Nanobody designs against a CDI immunity protein domain from Coriobacteriia

The nanobody covered a mostly helical surface of its target, a CDI immunity protein domain-containing protein from Coriobacteriia. Hydrophobic side chains and serines filled the middle of this patch, with acidic residues at its edges. A structure prediction model supplied every structure and outcome below, and nothing was measured in the lab.

Target sequence: MKKMQIVLDEEKVLREGMHDLDKMQALIDEILVDEGKLVKGENGFYYPNDYEDGFVAFMSSALILSDYDWFLDNVDTWLWYNSDDYPEDACVEDAKEFFLRNRRKTA

Starting nanobody: QVQLQESGGGLVQAGGSLRLSCAASGNISVLRVMGWYRQAPGKEREFVAAINRRGLTMYADSVKGRFTISRDNAKNTVYLQMNSLKPEDTAVYYCASNYFKYWGQGTQVTVSS

A model of the two together, with the target as the first chain:
């Protein structure tokens, strides 16, 4: 099953005091849930809705979030599970690593 | 509102190249991710490529290495350079933004053997 996990580094956000943690989470949910129509679950997981396979929603949300320094600087866990083509836990991609690596290339 | 206008489609031989353009106009400040999608007769619309404002790209596996998406922010235009075209690339290509909230009328690409 396709899913995406996003967990902010709460300790860092609170320690640095540069951003409002609740506001950051609300912006993430606006992008993934309100706009992307994904379903929010427990522990920072987002799932496809019943009517769409979710790939476009995950990809678009990830590209939008990766434009924001506040997101890239403060995300702790960002994993993309693309299991429709493979057994459930065999195709986990580290989206944080991918987007940070590509951030340096374009900078 | 936002208007997206595709151009550059046509008939090309297998192995050939085409460049599609998508010009955005209107309230373009709402456009964060631009992309290309395609639909062949009798098939569901499928993702081809997308690009964010900073120029980061993602591609469908079927087109990686053959297609390149790019953008010109000064012209509010996104391009799809299609190389090494195959007959299975034949489809109507749609420019779209923000989860299909904004999309154009499509441009036909036909790849002959």
């Amino acid at each position: 099953m396709k899913k995406m996990q996003i967990v902010l580094d709460e300790e860092k956000v609170l320690r640095e005091g540069m951003h409002d943690l609740d506001k950051m989470q609300a912006l993430i949910d606006e992008i993934l849930v309100d706009e992307g129509k994904l379903v929010k679950g427990e522990n920072g997981f987002y799932y496809p809705n019943d009517y769409e396979d979710g790939f476009v929603a995950f990809m678009s949300s990830a590209l939008i979030l990766s434009d924001y320094d506040w997101f890239l600087d403060n995300v702790d866990t960002w994993l993309w599970y693309n299991s429709d083509d493979y057994p459930e836990d065999a195709c986990v991609e580290d989206a944080k690593e991918f987007f940070l690596r590509n951030r340096r290339k374009t900078a | 509102q936002v208007q997206l206008q595709e151009s550059g489609g046509g008939l090309v031989q297998a192995g050939g190249s085409l460049r599609l353009s998508c010009a955005a106009s209107g309230n373009i400040s709402v456009l964060r991710v631009m992309g290309w999608y395609r639909q062949a007769p009798g098939k569901e619309r499928e993702f081809v490529a997308a690009i964010n404002r900073r120029g980061l790209t993602m591609y469908a596996d079927s087109v990686k290495g053959r297609f390149t998406i790019s953008r010109d922010n000064a012209k509010n235009t996104v391009y799809l350079q299609m190389n090494s075209l195959k007959p299975e690339d034949t489809a109507v290509y749609y420019c779209a933004s923000n989860y299909f909230k904004y999309w154009g009328q499509g441009t036909q690409v036909t790849v002959s053997s």

Numbering runs sequentially along each chain, without an antibody scheme. Initially, the nanobody's CDR2 lay against target Leu63, Ser66 and Asp67, CDR3 reached between Glu35 and Ile64, and CDR1 and the framework covered neighboring residues. Each design made one change to the incumbent, the best design up to that point.

Arg54Ser, in CDR2, was predicted to stabilize the complex and became the incumbent. Arginine had formed a salt bridge with target Asp69 but also sat near the like charge of Arg103. Serine gave up both, kept the backbone hydrogen bond to Asp67 and bonded to it through its hydroxyl. Shedding bulk and repulsion probably outweighed the lost salt bridge.

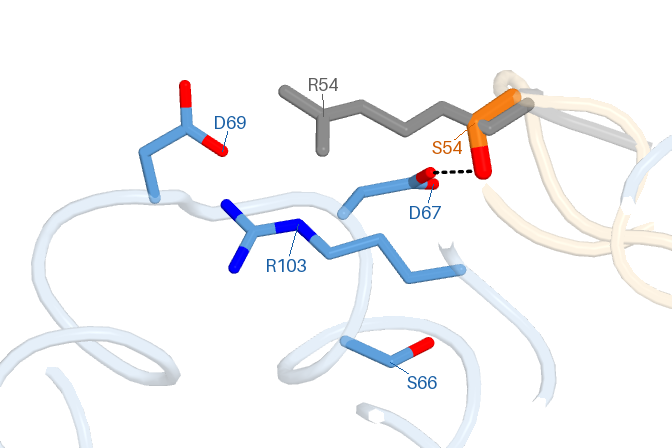
Arg54Ser near target Asp67, Asp69 and Arg103, with the old side chain gray, the new one orange and target residues blue. Only one of the repeated predictions is pictured each time, with dashes for its possible hydrogen bonds; the description keeps to bonds found in a majority of the models.

With Ser54Ile, the modelled interface deteriorated sharply, and serine stayed. Isoleucine rested against target Asp67 without hydrogen bonding, and the nanobody's Asn52 and Arg53 lost their bonds to that aspartate too. A branched hydrophobic side chain apparently disturbed the whole turn.

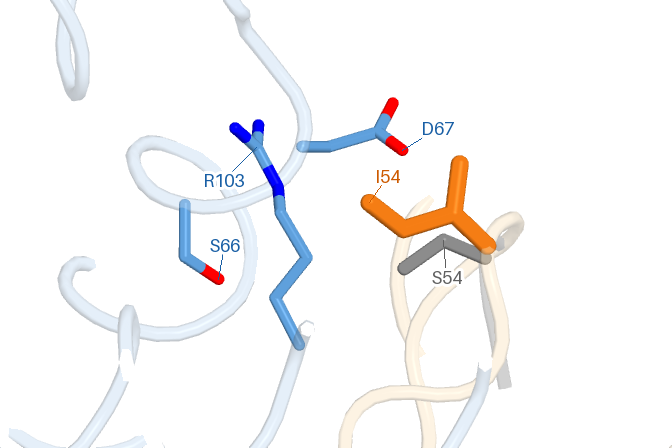
Ser54Ile beside target Ser66, Asp67 and Arg103.

Asn52Leu, also in CDR2, scored far below the incumbent and was dropped. Asparagine had hydrogen bonded to target Ser66, Asp67 and the Leu63 backbone. Leucine, similar in size but nonpolar, kept only the packing. The pose shifted, nanobody Ala50 left target Met59, and the backbone bonds from positions 53 and 54 to Asp67 disappeared.

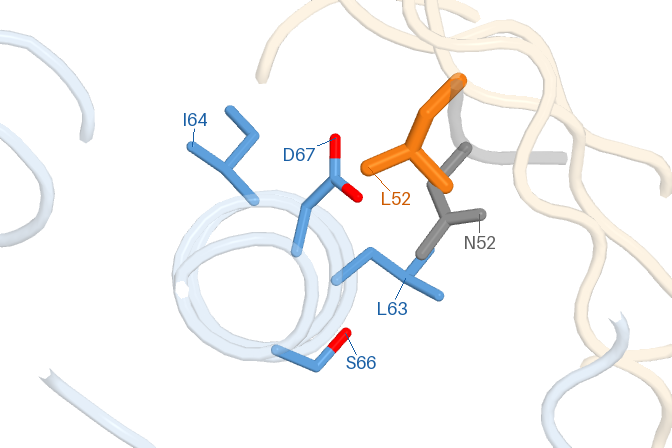
Asn52Leu with target Leu63, Ser66 and Asp67.

Asn52Trp was computed to be strongly unfavorable and was discarded. The model could not place this nanobody reliably, so its contacts were unknown. A large indole plausibly did not fit where the small amide had bonded.

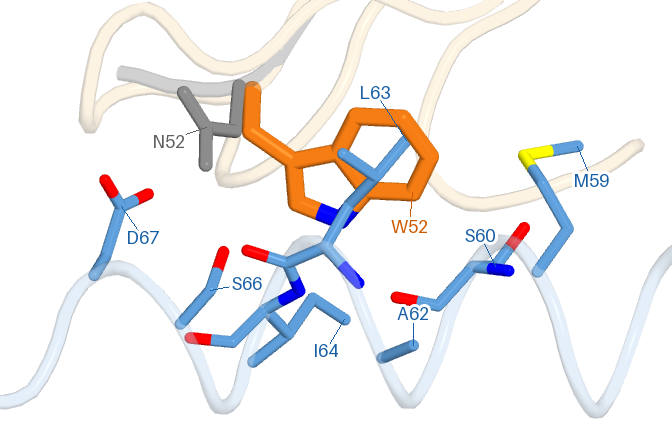
Asn52Trp laid onto the earlier design's pose, near target Leu63, Ser66 and Asp67.

Asn52Gly made the modelled interaction much weaker, so asparagine remained. Glycine only grazed target Leu63, and a new contact between nanobody Val33 and target Ser60 did not compensate. With small, medium and large replacements all faring badly, the amide's hydrogen bonds looked like the essential feature.

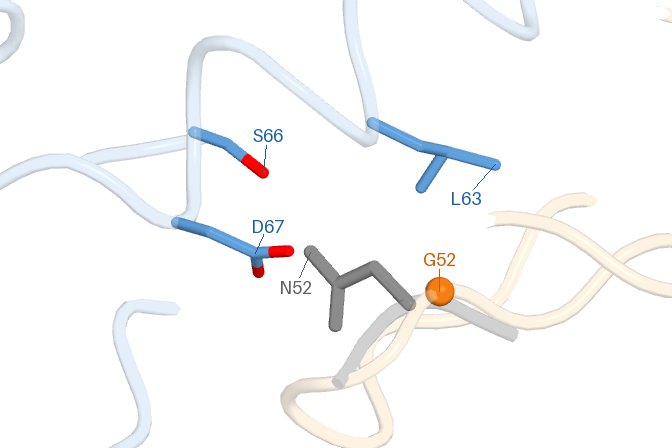
Asn52Gly with target Leu63, Ser66 and Asp67.

Leu56Ile, further along CDR2, improved the modelled interface and was carried forward. Leucine had lain against target Phe99 and Asn102, and isoleucine kept those contacts while also reaching Leu63. Branching closer to the backbone may have suited this largely hydrophobic corner.

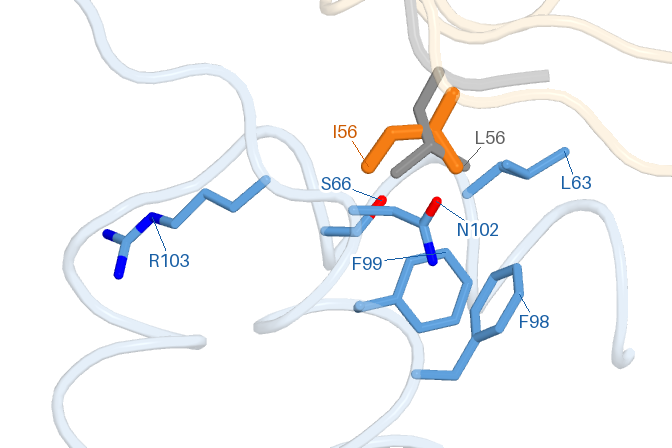
Leu56Ile among target Leu63, Phe99 and Asn102.

Met58Phe, at the end of CDR2, scored level with the incumbent and was not kept. The ring retained target Met59 and Trp80 and gained Phe55, but lost methionine's contacts with Leu63 and Phe99. Elsewhere, nanobody Asn98 met target Ile64, and the backbone of nanobody Tyr99 bonded to Ser60. The gains and losses seemed to cancel.

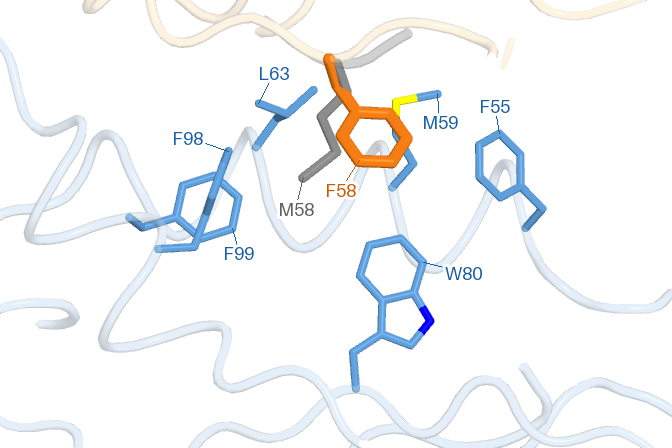
Met58Phe among target Phe55, Met59, Leu63, Trp80 and Phe99.

Ser54Gly left the modelled interaction essentially unchanged, and serine was retained. Glycine kept the backbone hydrogen bond to target Asp67 while losing the hydroxyl's bond. This suggested that small size and backbone placement mattered more than the hydroxyl.

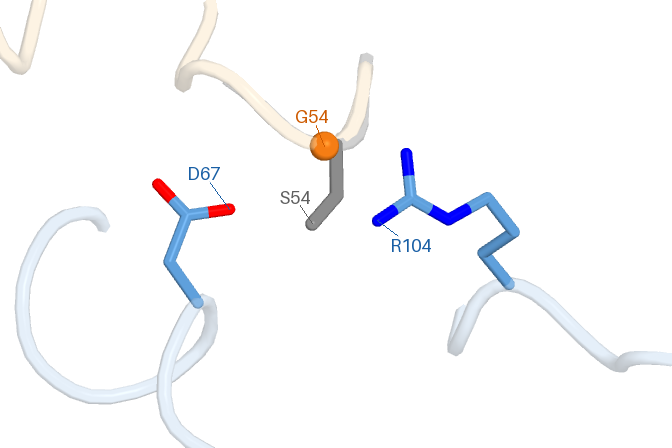
Ser54Gly near target Asp67 and Arg104.

Tyr99Phe, in CDR3, was computed to be neutral and was set aside. Tyrosine had hydrogen bonded to target Ser61 and the Ile31 backbone. Phenylalanine lost these bonds but stayed nestled among Glu35, Gly36, Ala57, Ser60, Ser61 and Ile64, adding contact with Ile31 and a backbone bond to Ser60. The hydroxyl appeared dispensable.

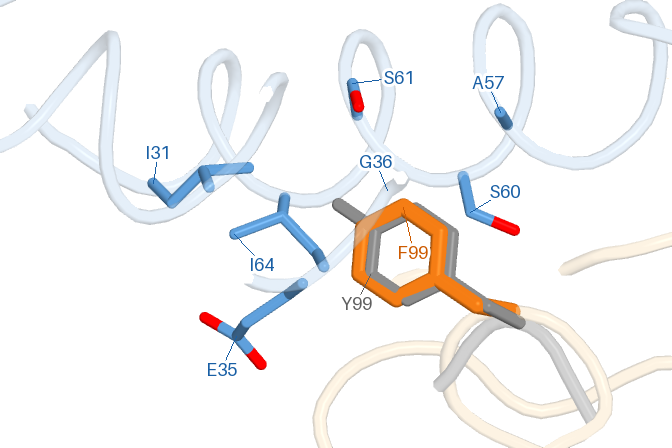
Tyr99Phe among target Ile31, Glu35, Ser60, Ser61 and Ile64.

Ser54Met was predicted to destabilize the complex and was rejected. Methionine lost the side-chain bond to target Asp67, although it kept the backbone bond, added another to Thr106 and leaned on Asp67 and Arg103. Those additions did not explain the decline, but it fitted a preference for small residues here.

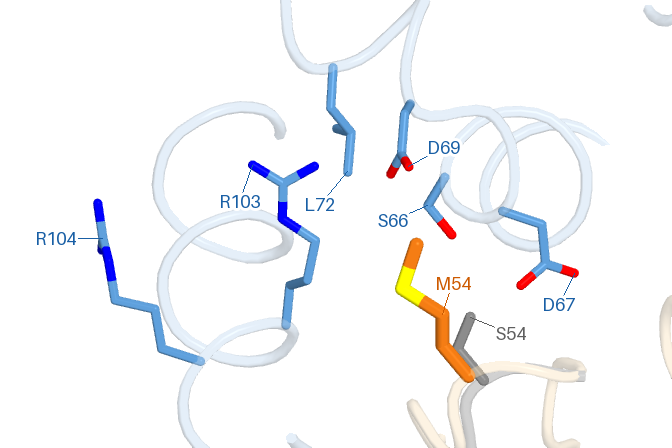
Ser54Met near target Asp67, Asp69 and Arg103.

Tyr99Arg scored about the same as the incumbent, which kept its tyrosine. Arginine preserved the hydrogen bonds to target Ser61 and the Ile31 backbone and formed a salt bridge with Glu35. It lost the ring's contacts with Gly36, Ala57, Ser60 and Ser61, while framework Tyr37 parted from target Val56. Charge pairing may have made up for reduced packing.

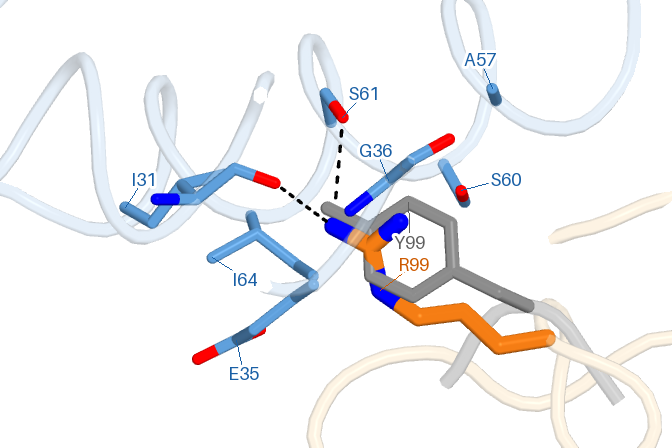
Tyr99Arg among target Ile31, Glu35, Ser61 and Ile64.

Asn52Leu, repeated with Ile56 now in the nanobody, was predicted to destabilize the complex severely and was again dropped. This time no dependable pose emerged. The nearby isoleucine evidently could not offset losing the amide's bonds to target Leu63, Ser66 and Asp67.

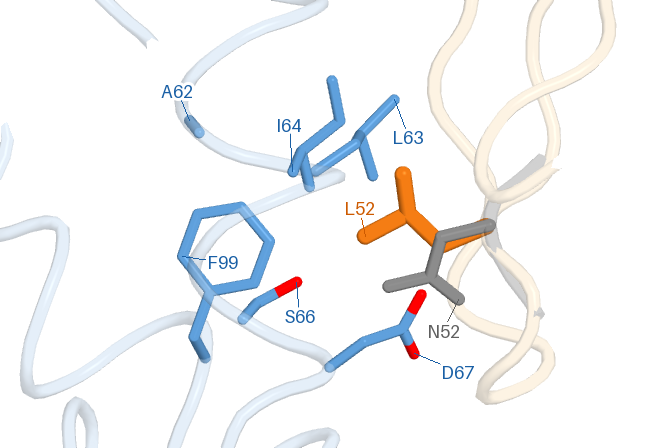
Asn52Leu laid onto the earlier design's pose, near target Leu63, Ser66 and Asp67.

After Ala50Ile, at the start of CDR2, the modelled interaction got weaker, and alanine stayed. Isoleucine kept alanine's contact with target Met59 and added Leu63. The contacts alone did not account for the result, though the larger side chain may have crowded a snug fit.

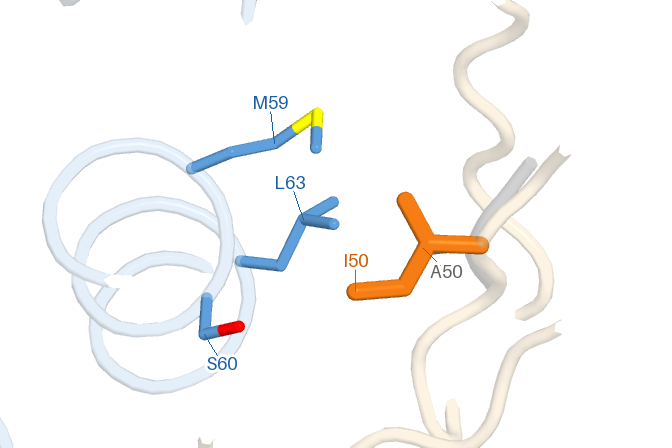
Ala50Ile against target Met59, Ser60 and Leu63.

Asn98Glu, in CDR3, scored above the incumbent and replaced it. Asparagine had made no consistent target contact, whereas the longer glutamate lay against Ile64. Nanobody Tyr99 gained a backbone bond to target Ser60 but packed less on Ser61, and Tyr37 lost target Val56. Better seating of the loop was a possible cause, though similar gains had brought no net benefit with Met58Phe.

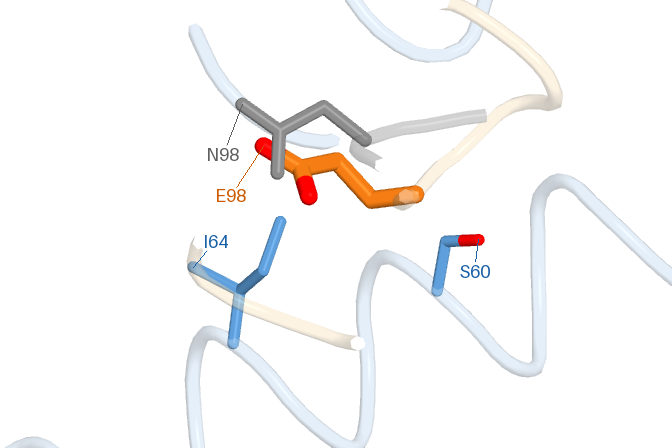
Asn98Glu beside target Ser60 and Ile64.

Gly55Ser, in the CDR2 turn, made no appreciable difference to the modelled interface and was not adopted. Glycine had brushed target Arg104, and serine just reached Thr106. The position seemed too peripheral for a small change to matter.

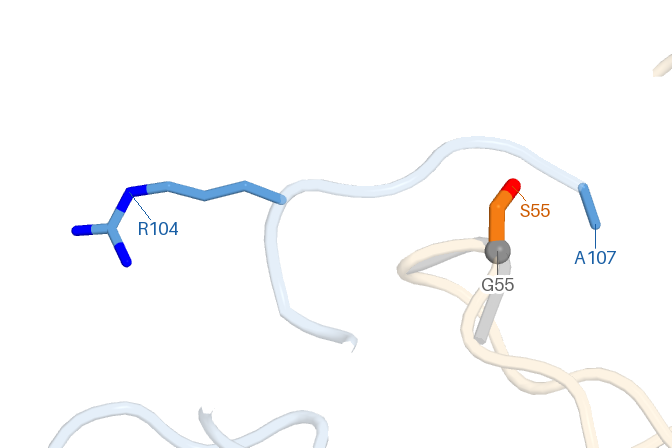
Gly55Ser near target Arg104 and Ala107.

Arg32Lys, in CDR1, was predicted to leave the complex about as stable as before, so arginine remained. Lysine still lay against target Ile64 but lost the salt bridge with Glu35, implying that this ion pair contributed little.

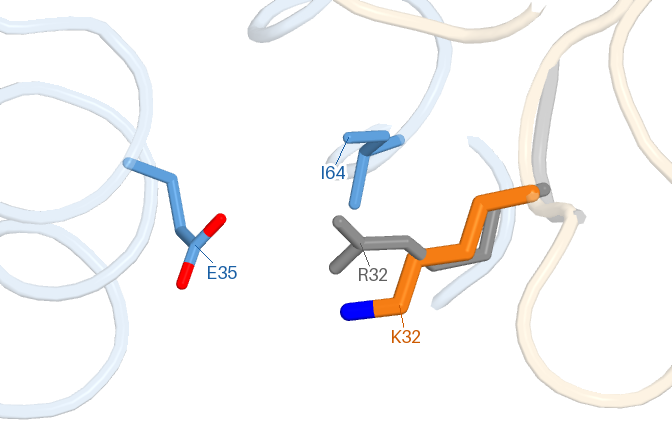
Arg32Lys with target Glu35 and Ile64.

Tyr99Phe, now next to Glu98 in the nanobody, scored on a par with the incumbent and was not taken up. The ring again exchanged hydrogen bonds to target Ser61 and Ile31 for packing against Ile31, while the backbone bond to Ser60 persisted.

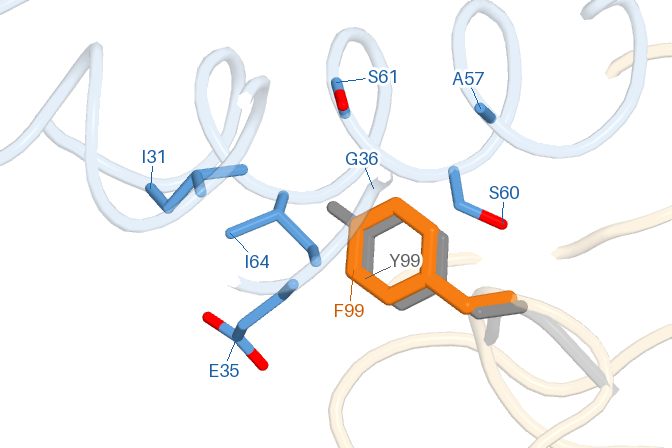
Tyr99Phe among target Ile31, Glu35, Gly36, Ser60 and Ile64.

The best design overall was Arg54Ser/Leu56Ile/Asn98Glu, which scored far above the starting nanobody and had a confidently predicted interface. Its Ile56 no longer showed the contact with target Leu63, leaving the reason for that gain tentative.

Final nanobody: QVQLQESGGGLVQAGGSLRLSCAASGNISVLRVMGWYRQAPGKEREFVAAINRSGITMYADSVKGRFTISRDNAKNTVYLQMNSLKPEDTAVYYCASEYFKYWGQGTQVTVSS

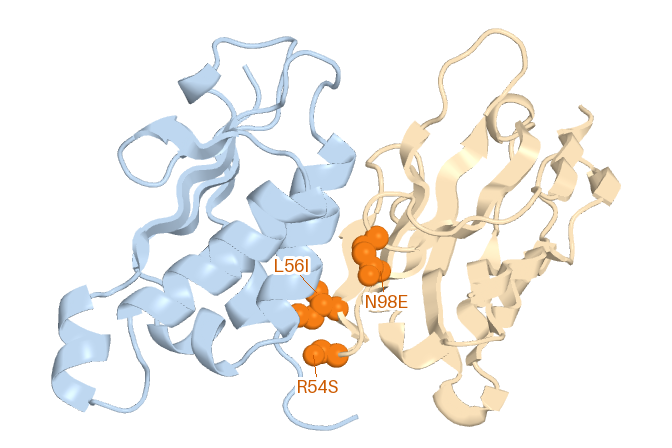
The final complex, with the target pale blue, the nanobody pale orange and side chains that differ from the start as orange spheres.

Above all, the predictions favored a polar CDR2 anchor on target Ser66, Asp67 and the Leu63 backbone, made by asparagine at nanobody position 52 and a small residue, serine or glycine, at 54. Beside it they favored hydrophobic cover for target Met59, Leu63, Trp80 and Phe99, supplied by alanine at 50, isoleucine at 56 and methionine or phenylalanine at 58. In CDR3, they preferred glutamate to asparagine at 98, against target Ile64, and accepted an aromatic ring or arginine at 99, near Glu35. The computed results argued against replacing nanobody Asn52, enlarging Ala50 or putting a bulky side chain at 54, even where that added contacts.